Reading side-chain swaps in a minibinder for dihydrofolate reductase

The target is a bacterial dihydrofolate reductase: MLISLIAAMTPGRAIGVGGKLPWHLPADLKRFKLITRGHTVIMGRKTFNSIGRALPNRHNFVLSRSTPNPLPADTHWFTDLPAALAAAERQGETEAFIIGGGEVYTAALPQAHKLYLTLVHQPEPPNADAWFPQWRQEQWQLTEKSSAPEMDFLTYTRQ

The starting binder has 63 residues: SLEEILKKMQRIVAKGKNMTEADEDEFVSLYDEFKRVQKEEKATYGIEVDFLKVLELWKKFML

Computed backbone of the complex, before any changes:
């Protein structure tokens, strides 16, 4: 099973302000849907609460120490990342996507195979409270790059 | 006008799960046009759109 991280960030790796994405560019949202549709998406509870629902046409896995009762519709809850990844693999998932936030990206990065990154051409938000982890560029090869208005799309594969 | 562009974007969002790939492409194009027109008009009136509100609507139906 491939483990992929997908994120939109500033050049300074900012990904959140107050538990929300500081920007949502429609071209990036469309790309995110295209890449992740039909796959398992794994997120922290803060990221789930920010989205406000299970993403349609995807297997929604939420990481939390506690499980709400009743469970939000179309979600599966796990206490840790290894448990969520094992469950995705048992269900025959070919590529699982980590969609945030900063703590979950950090936990997943050592075992990740691909990074789908959107670099937004936005100023660094002064109130940023979440960041994408630094990755060791010598361990990663840029395999795809494209551009859209106000952003670049980069795909890295682990060497 | 900005109001007309926003109304078109809202009509696309109102389609919900019936939104087509062409509707998604149109929404992206309308957003780019909205930003361009907003920049051109800002020097005159200083009017800004609540981008969080537009993005929240797209998030509900796109994701």
């Amino acid at each position: 099973m491939l483990i992929s991280l997908i994120a939109a960030m500033t050049p300074g790796r900012a990904i959140g302000v107050g538990g929300k994405l500081p920007w949502h560019l429609p071209a990036d949202l469309k790309r995110f849907k295209l890449i992740t549709r039909g796959h398992t998406v794994i997120m922290g509870r803060k990221t789930f609460n920010s989205i406000g629902r299970a993403l349609p046409n995807r297997h929604n896995f939420v990481l939390s120490r506690s499980t709400p009762n009743p469970l939000p519709a179309d979600t599966h809850w796990f206490t840790d990342l290894p448990a969520a990844l094992a469950a995705a693999e048992r269900q025959g998932e070919t590529e699982a996507f980590i969609i945030g936030g900063g703590e979950v990206y950090t936990a997943a990065l050592p075992q990740a195979h691909k990074l789908y990154l959107t670099l937004v051409h936005q100023p660094e938000p002064p109130n940023a409270d979440a960041w994408f982890p630094q990755w060791r560029q010598e361990q990663w090869q840029l395999t795809e790059k494209s551009s859209a208005p106000e952003m670049d799309f980069l795909t890295y594969t682990r060497q | 006008s900005l109001e007309e562009i926003l109304k078109k974007m809202q009509r696309i969002v109102a389609k919900g799960k019936n939104m087509t790939e062409a509707d998604e492409d149109e929404f992206v194009s309308l957003y780019d046009e909205f930003k361009r027109v907003q920049k051109e008009e800002k020097a005159t009136y200083g009017i800004e759109v609540d981008f969080l509100k537009v993005l929240e609507l797209w998030k509900k139906f796109m994701l």

The site centers on a target helix carrying P26, A27, L29, K30, F32 and K33, flanked by loops that supply H24, R53, L55, R58 and E150. The binder meets this mix of nonpolar and charged groups with its second and third helices and its tail. All structures and outcomes here are predictions from a model, untested by experiment. Each round applies one or more swaps to the incumbent, the best design so far.

What does M62->Q do in the binder's third helix? The modelled interface improves, and this variant becomes the incumbent. Methionine rests against target L29, K30 and K33, whereas the more polar glutamine only grazes them. Elsewhere, binder E56 gains packing and a hydrogen bond with target H24, while binder Y31 loses contact with target L25. The looser fit at 62 does not explain the gain, which may come from the new H24 contacts.

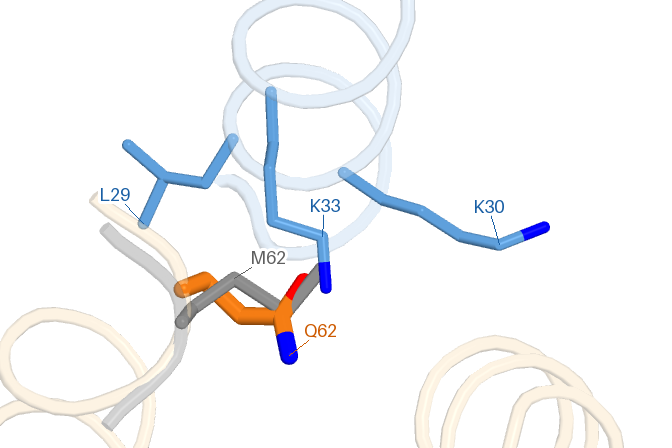
M62->Q beside target L29, K30 and K33, with the old side chain in gray, the new one in orange and target residues in blue. Here and below, any dashes link polar atoms that lie close in one sampled model; the discussion ignores those that don't recur across predictions.

How do E24->D, D32->E, E56->Y and K60->R fare together? They are predicted to destabilize the complex and are dropped. In the incumbent, binder E24 forms a salt bridge with target K33, D32 touches target P149, E56 bonds to target H24, and K60 makes a backbone hydrogen bond to target R53. The variant cannot be placed reliably, and no single swap can be blamed. Three of them preserve charge, but even such swaps alter reach and geometry.

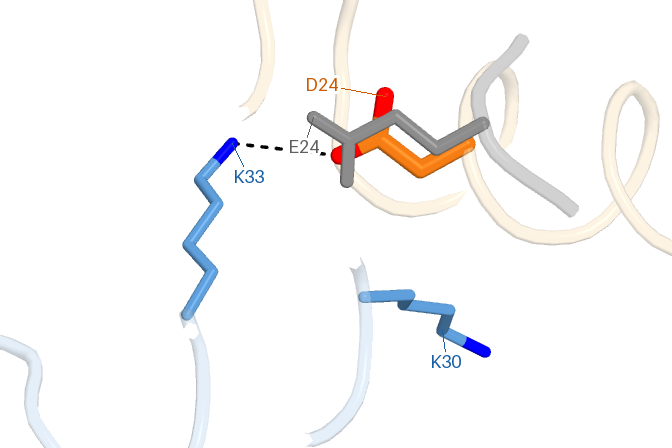
E24->D with target K30 and K33.

What about E24->V alone, in the second helix? The modelled interaction gets much weaker, so glutamate stays. It lies against target K30 and pairs with the positive charge of target K33. Valine is short and uncharged, and losing that salt bridge may be costly in this particular design, though the variant's position is too uncertain to confirm it.

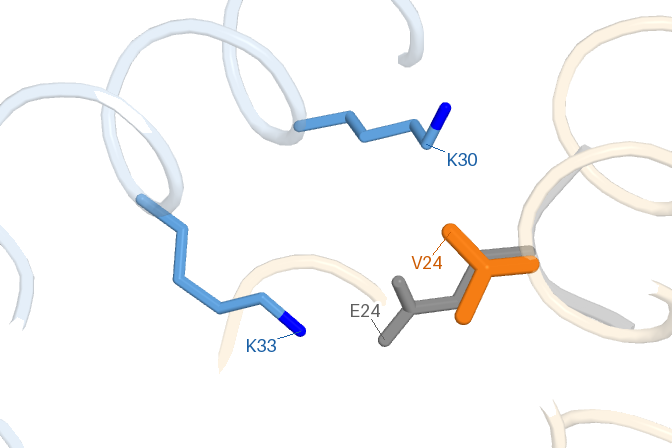
E24->V overlaid on the earlier design's pose, near target K30 and K33.

What follows from Q62->L? The modelled interface improves greatly, giving a new incumbent. Where glutamine only brushes target L29, K30 and K33, leucine nestles against all three and adds a backbone hydrogen bond to K33. Target K30 also gains a backbone hydrogen bond from binder E21 and a salt bridge with binder E24, although binder E56 lets go of target H24 and binder L63 of target L29. Lysines have long hydrocarbon stems, so this patch is less polar than its charges suggest. Leucine probably suits its shape, since nonpolar character alone would also have put methionine ahead of glutamine.

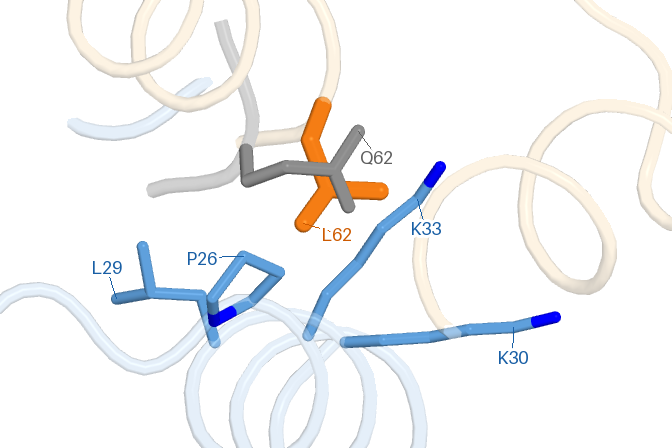
Q62->L among target P26, L29, K30 and K33.

What happens when F27->L, V28->M, Y31->W and W58->Y arrive at once? The set is predicted to destabilize the complex severely and is discarded. All four original binder residues touch target P26; V28 also meets target A27, and Y31 hydrogen-bonds to the backbone of target H24. No dependable arrangement emerges for the variant. Reshaping so much around a rigid proline plausibly spoils the fit, but the effects cannot be separated.

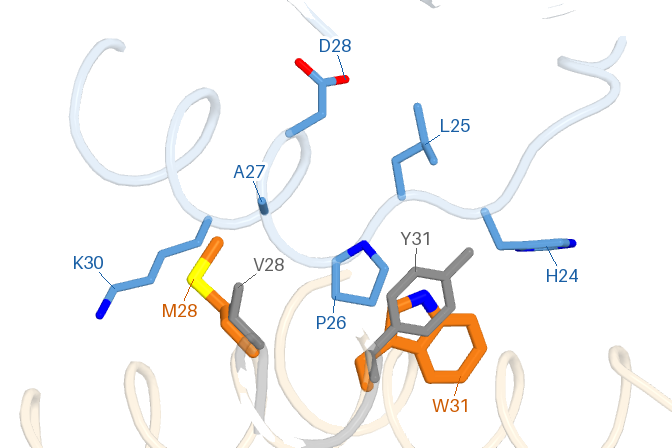
Y31->W and V28->M overlaid on the earlier design's pose, with target H24, L25, P26, A27, D28 and K30.

Where do L2->F, K17->Y, D32->N and E56->D lead? The modelled interaction weakens, and the incumbent stands. Locally little changes: binder position 2 still has no lasting contact, Y17 just reaches target R53, position 32 stays on target P149, and position 56 still skims target H24. Binder Y31 gains a hydrogen bond to target E150, but the E21 and L62 backbone bonds to target K30 and K33 disappear, as does the E24 salt bridge to target K30. Those losses may explain the decline, whichever swap causes them.

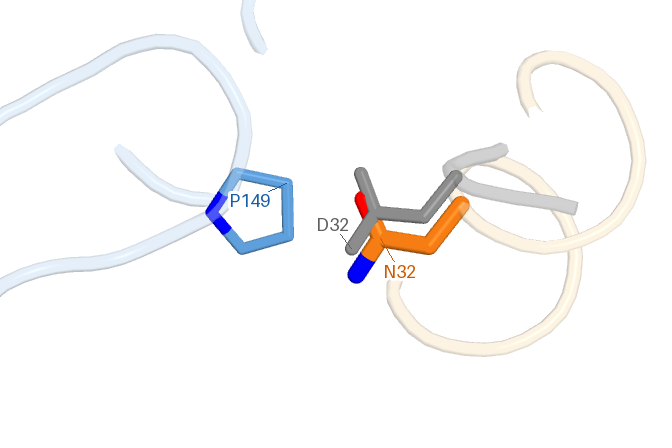
D32->N next to target P149.

How does the binder respond to E24->W? Its modelled interface deteriorates sharply, and the swap is rejected. In this incumbent, E24 forms salt bridges with both target K30 and K33. Tryptophan can form neither, and its large ring may crowd the lysines, although there is no trustworthy placement in which to check.

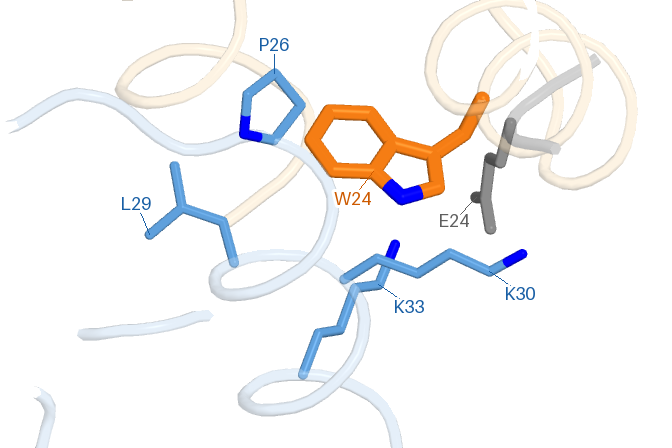
E24->W with target P26, L29, K30 and K33.

What does D32->N do by itself? The modelled interaction is essentially unchanged, so the incumbent keeps aspartate. Both side chains sit against target P149, suggesting that this second-helix contact does not need a charge. Binder L55 picks up target P26, while binder E21 loses its backbone bond to target K30. The earlier decline with D32->N therefore probably involves its companion swaps.

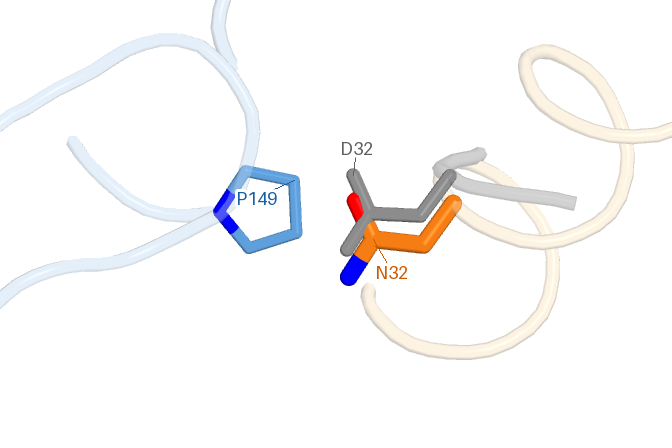
D32->N and target P149.

What is the effect of E21->T, near the start of the second helix? It is predicted to destabilize the complex strongly and is not kept. Binder E21 makes a salt bridge with target R37 as well as its backbone bond to target K30. The variant's contacts are unresolved, but a short, neutral threonine cannot replace that charge pair, and its branching is also less favorable in a helix.

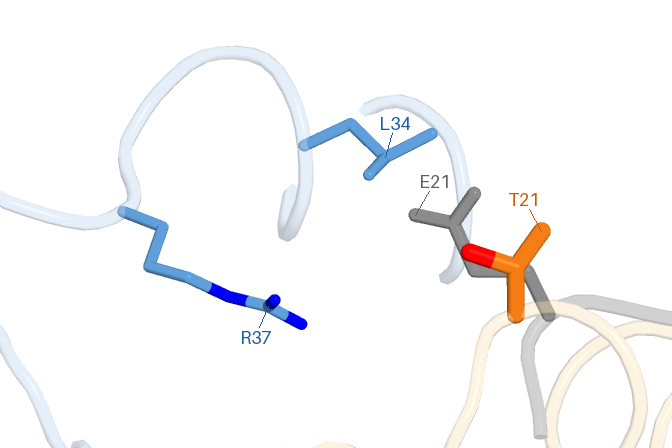
E21->T near target L34 and R37.

How does a round of V28->M, D32->Y, L55->H and K59->W turn out? The modelled interface deteriorates badly, and none is carried forward. In the incumbent, binder V28 covers target P26 and A27, D32 meets target P149, L55 meets target H24, and K59 lies along target L29. Larger side chains on both helices could hold the binder off this surface, but without a reliable structure the cause stays open.

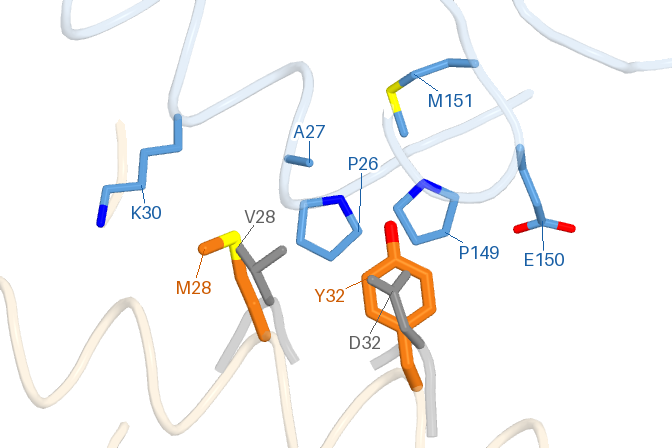
V28->M and D32->Y with target P26, A27, K30, P149, E150 and M151.

What comes of D25->L in the second helix? A far weaker modelled interaction results, and aspartate remains. Binder D25 forms a salt bridge with target K30, while the leucine variant finds no well-defined position. The likely lesson is that this residue faces the lysine's charged tip, where a hydrocarbon has little to offer.

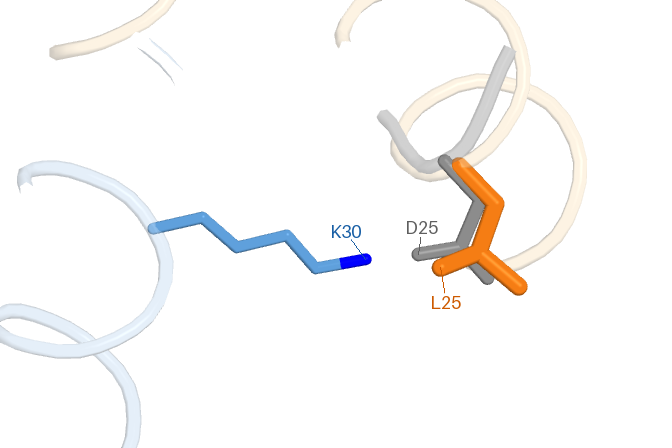
D25->L overlaid on the earlier design's pose, beside target K30.

And L63->Q, at the binder's tail? This swap is predicted to destabilize the complex greatly, so leucine is retained. It tucks against target F32 and L55 and makes a backbone hydrogen bond to target R58. Glutamine has the same backbone, yet the variant cannot be located with confidence. The nonpolar side chain presumably anchors the tail and so positions that bond.

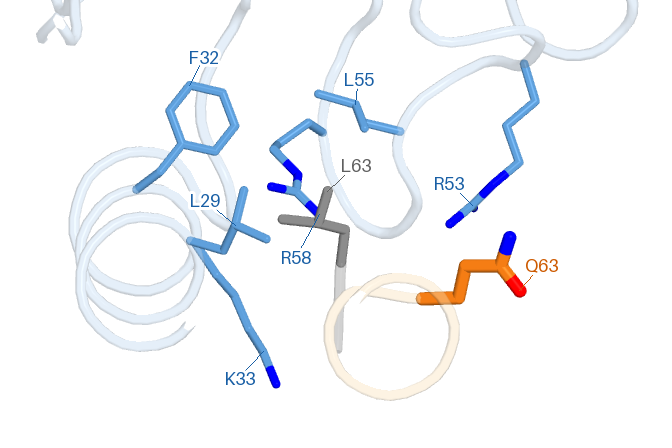
L63->Q overlaid on the earlier design's pose, with target residues including F32, L55 and R58.

What does the third helix make of L62->Y? The modelled interface becomes much poorer, leaving the incumbent in place. Leucine fits among target L29, K30 and K33, with a backbone bond to the last. Tyrosine brings a longer, rigid ring tipped with a hydroxyl, which may not suit that space; its actual contacts are uncertain.

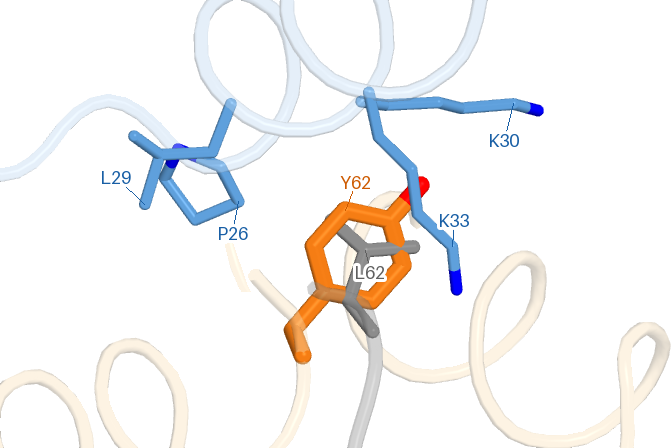
L62->Y among target P26, L29, K30 and K33.

How does F27->V play out in the second helix? The modelled interaction gets weaker, and phenylalanine stays. Its ring lies against target P26, whereas valine makes no persistent target contact, probably because it is too short. Binder Y31 gains a hydrogen bond to target E150 and binder E56 regains target H24, but these apparently do not make up for the lost packing.

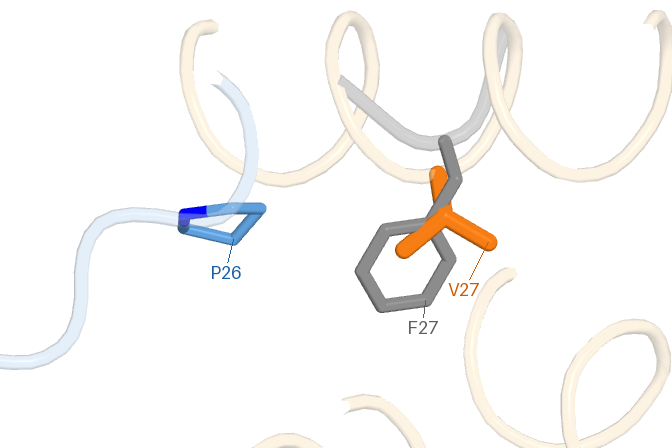
F27->V beside target P26.

One helical turn along, what does Y31->L do? It is predicted to destabilize the complex markedly and is set aside. Binder Y31 does two jobs, pressing on target P26 and hydrogen-bonding to the backbone of target H24. Leucine offers neither a flat ring nor a hydroxyl. With no credible placement for the variant, either loss could be responsible.

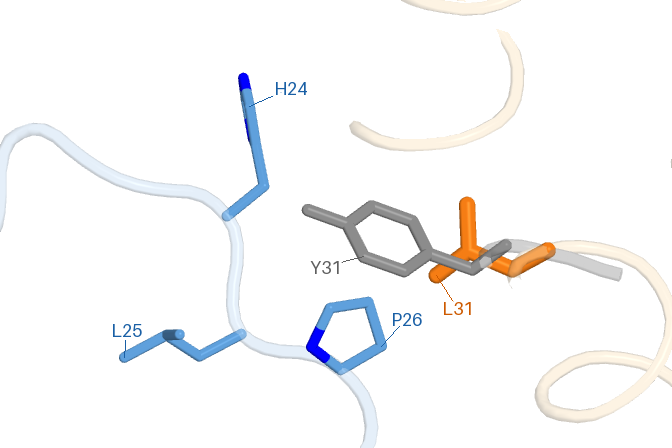
Y31->L with target H24, L25 and P26.

What is the result of L62->F? The modelled interface deteriorates steeply, and leucine keeps its place. Phenylalanine preserves the packing with target L29, K30 and K33 and the backbone bond to K33. However, binder E21 and E24 lose their hold on target K30, while new contacts link binder V28, Y31 and E56 to target K30, E150 and H24, respectively. The ring may disturb the arrangement around K30, so keeping a residue's own contacts is no guarantee of an equal fit.

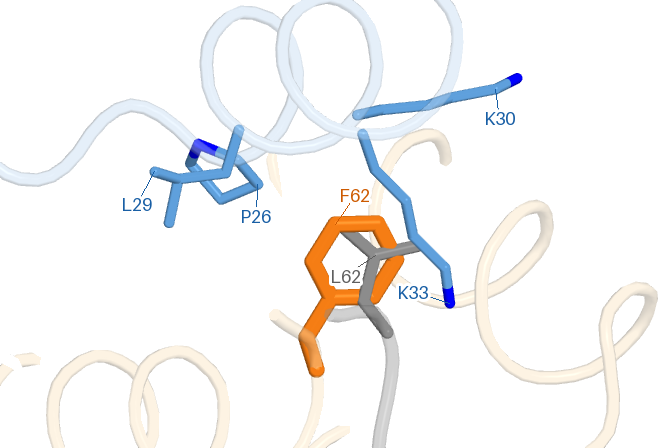
L62->F with target P26, L29, K30 and K33.

What happens with W58->E in the third helix? The modelled interaction weakens drastically, and the swap is dropped. Tryptophan lays a broad surface against target P26. The variant has no clear binding geometry, but glutamate would remove that surface and put a charge beside a nonpolar ring, a plausible double penalty.

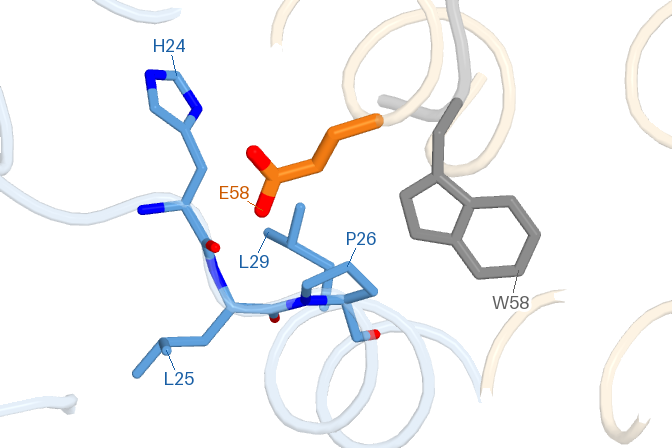
W58->E overlaid on the earlier design's pose, near target H24, L25, P26 and L29.

What do K17->Y, E24->V, K35->R and W58->F do together? They are predicted to stabilize the complex, and all four enter the incumbent. In a binder loop, Y17 rests on target R53, where lysine has no lasting contact. Binder R35 turns a glancing contact with target E150 into a salt bridge, and F58 keeps an aromatic ring on target P26, which binder L55 now also touches. V24 still lies against target K30 but gives up both salt bridges, and binder E21 loses its backbone bond to that lysine. E24->V alone is strongly unfavorable in the earlier Q62 design, so its effect appears to depend on context. Its companions or L62 may compensate, but no swap can be credited individually.

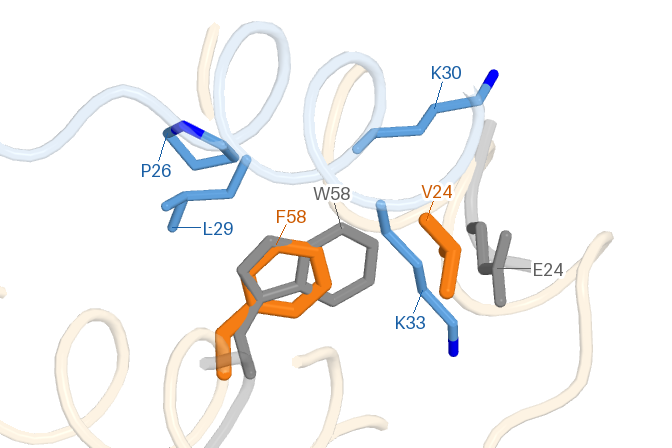
E24->V and W58->F with target P26, L29, K30 and K33.

This last incumbent is the best design overall. It differs from the start by K17->Y, E24->V, K35->R, W58->F and M62->L, and its modelled interface is much improved and confidently predicted. Its sequence is: SLEEILKKMQRIVAKGYNMTEADVDEFVSLYDEFRRVQKEEKATYGIEVDFLKVLELFKKFLL

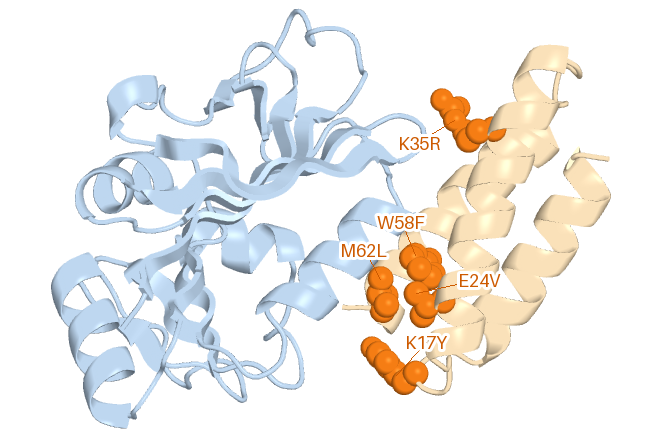
The whole final complex, with the target in pale blue, the binder in pale orange and side chains that differ from the start as orange spheres.

For this target, the predictions favor a nonpolar, largely aromatic cluster around target P26: phenylalanine at binder position 27, tyrosine at 31 with its bond to the target H24 backbone, and tryptophan or phenylalanine at 58. Valine at 28 completes the cluster, though it is never varied alone. They also favor leucine at 62, against target L29 and K33, and leucine at 63, against target F32 and L55.

Around that core, the predictions favor complementary charges, with acidic binder residues at 21 and 25 facing target R37 and K30. Arginine at 35 facing target E150 and tyrosine at 17 facing target R53 are supported only as part of a group, as is valine at 24. Position 32 accepts aspartate or asparagine. The changes to avoid, on these predictions, are aromatic rings at 62, smaller aliphatic side chains at 27 or 31, a negative charge at 58, a polar residue at 63, and loss of the acids at 21 or 25.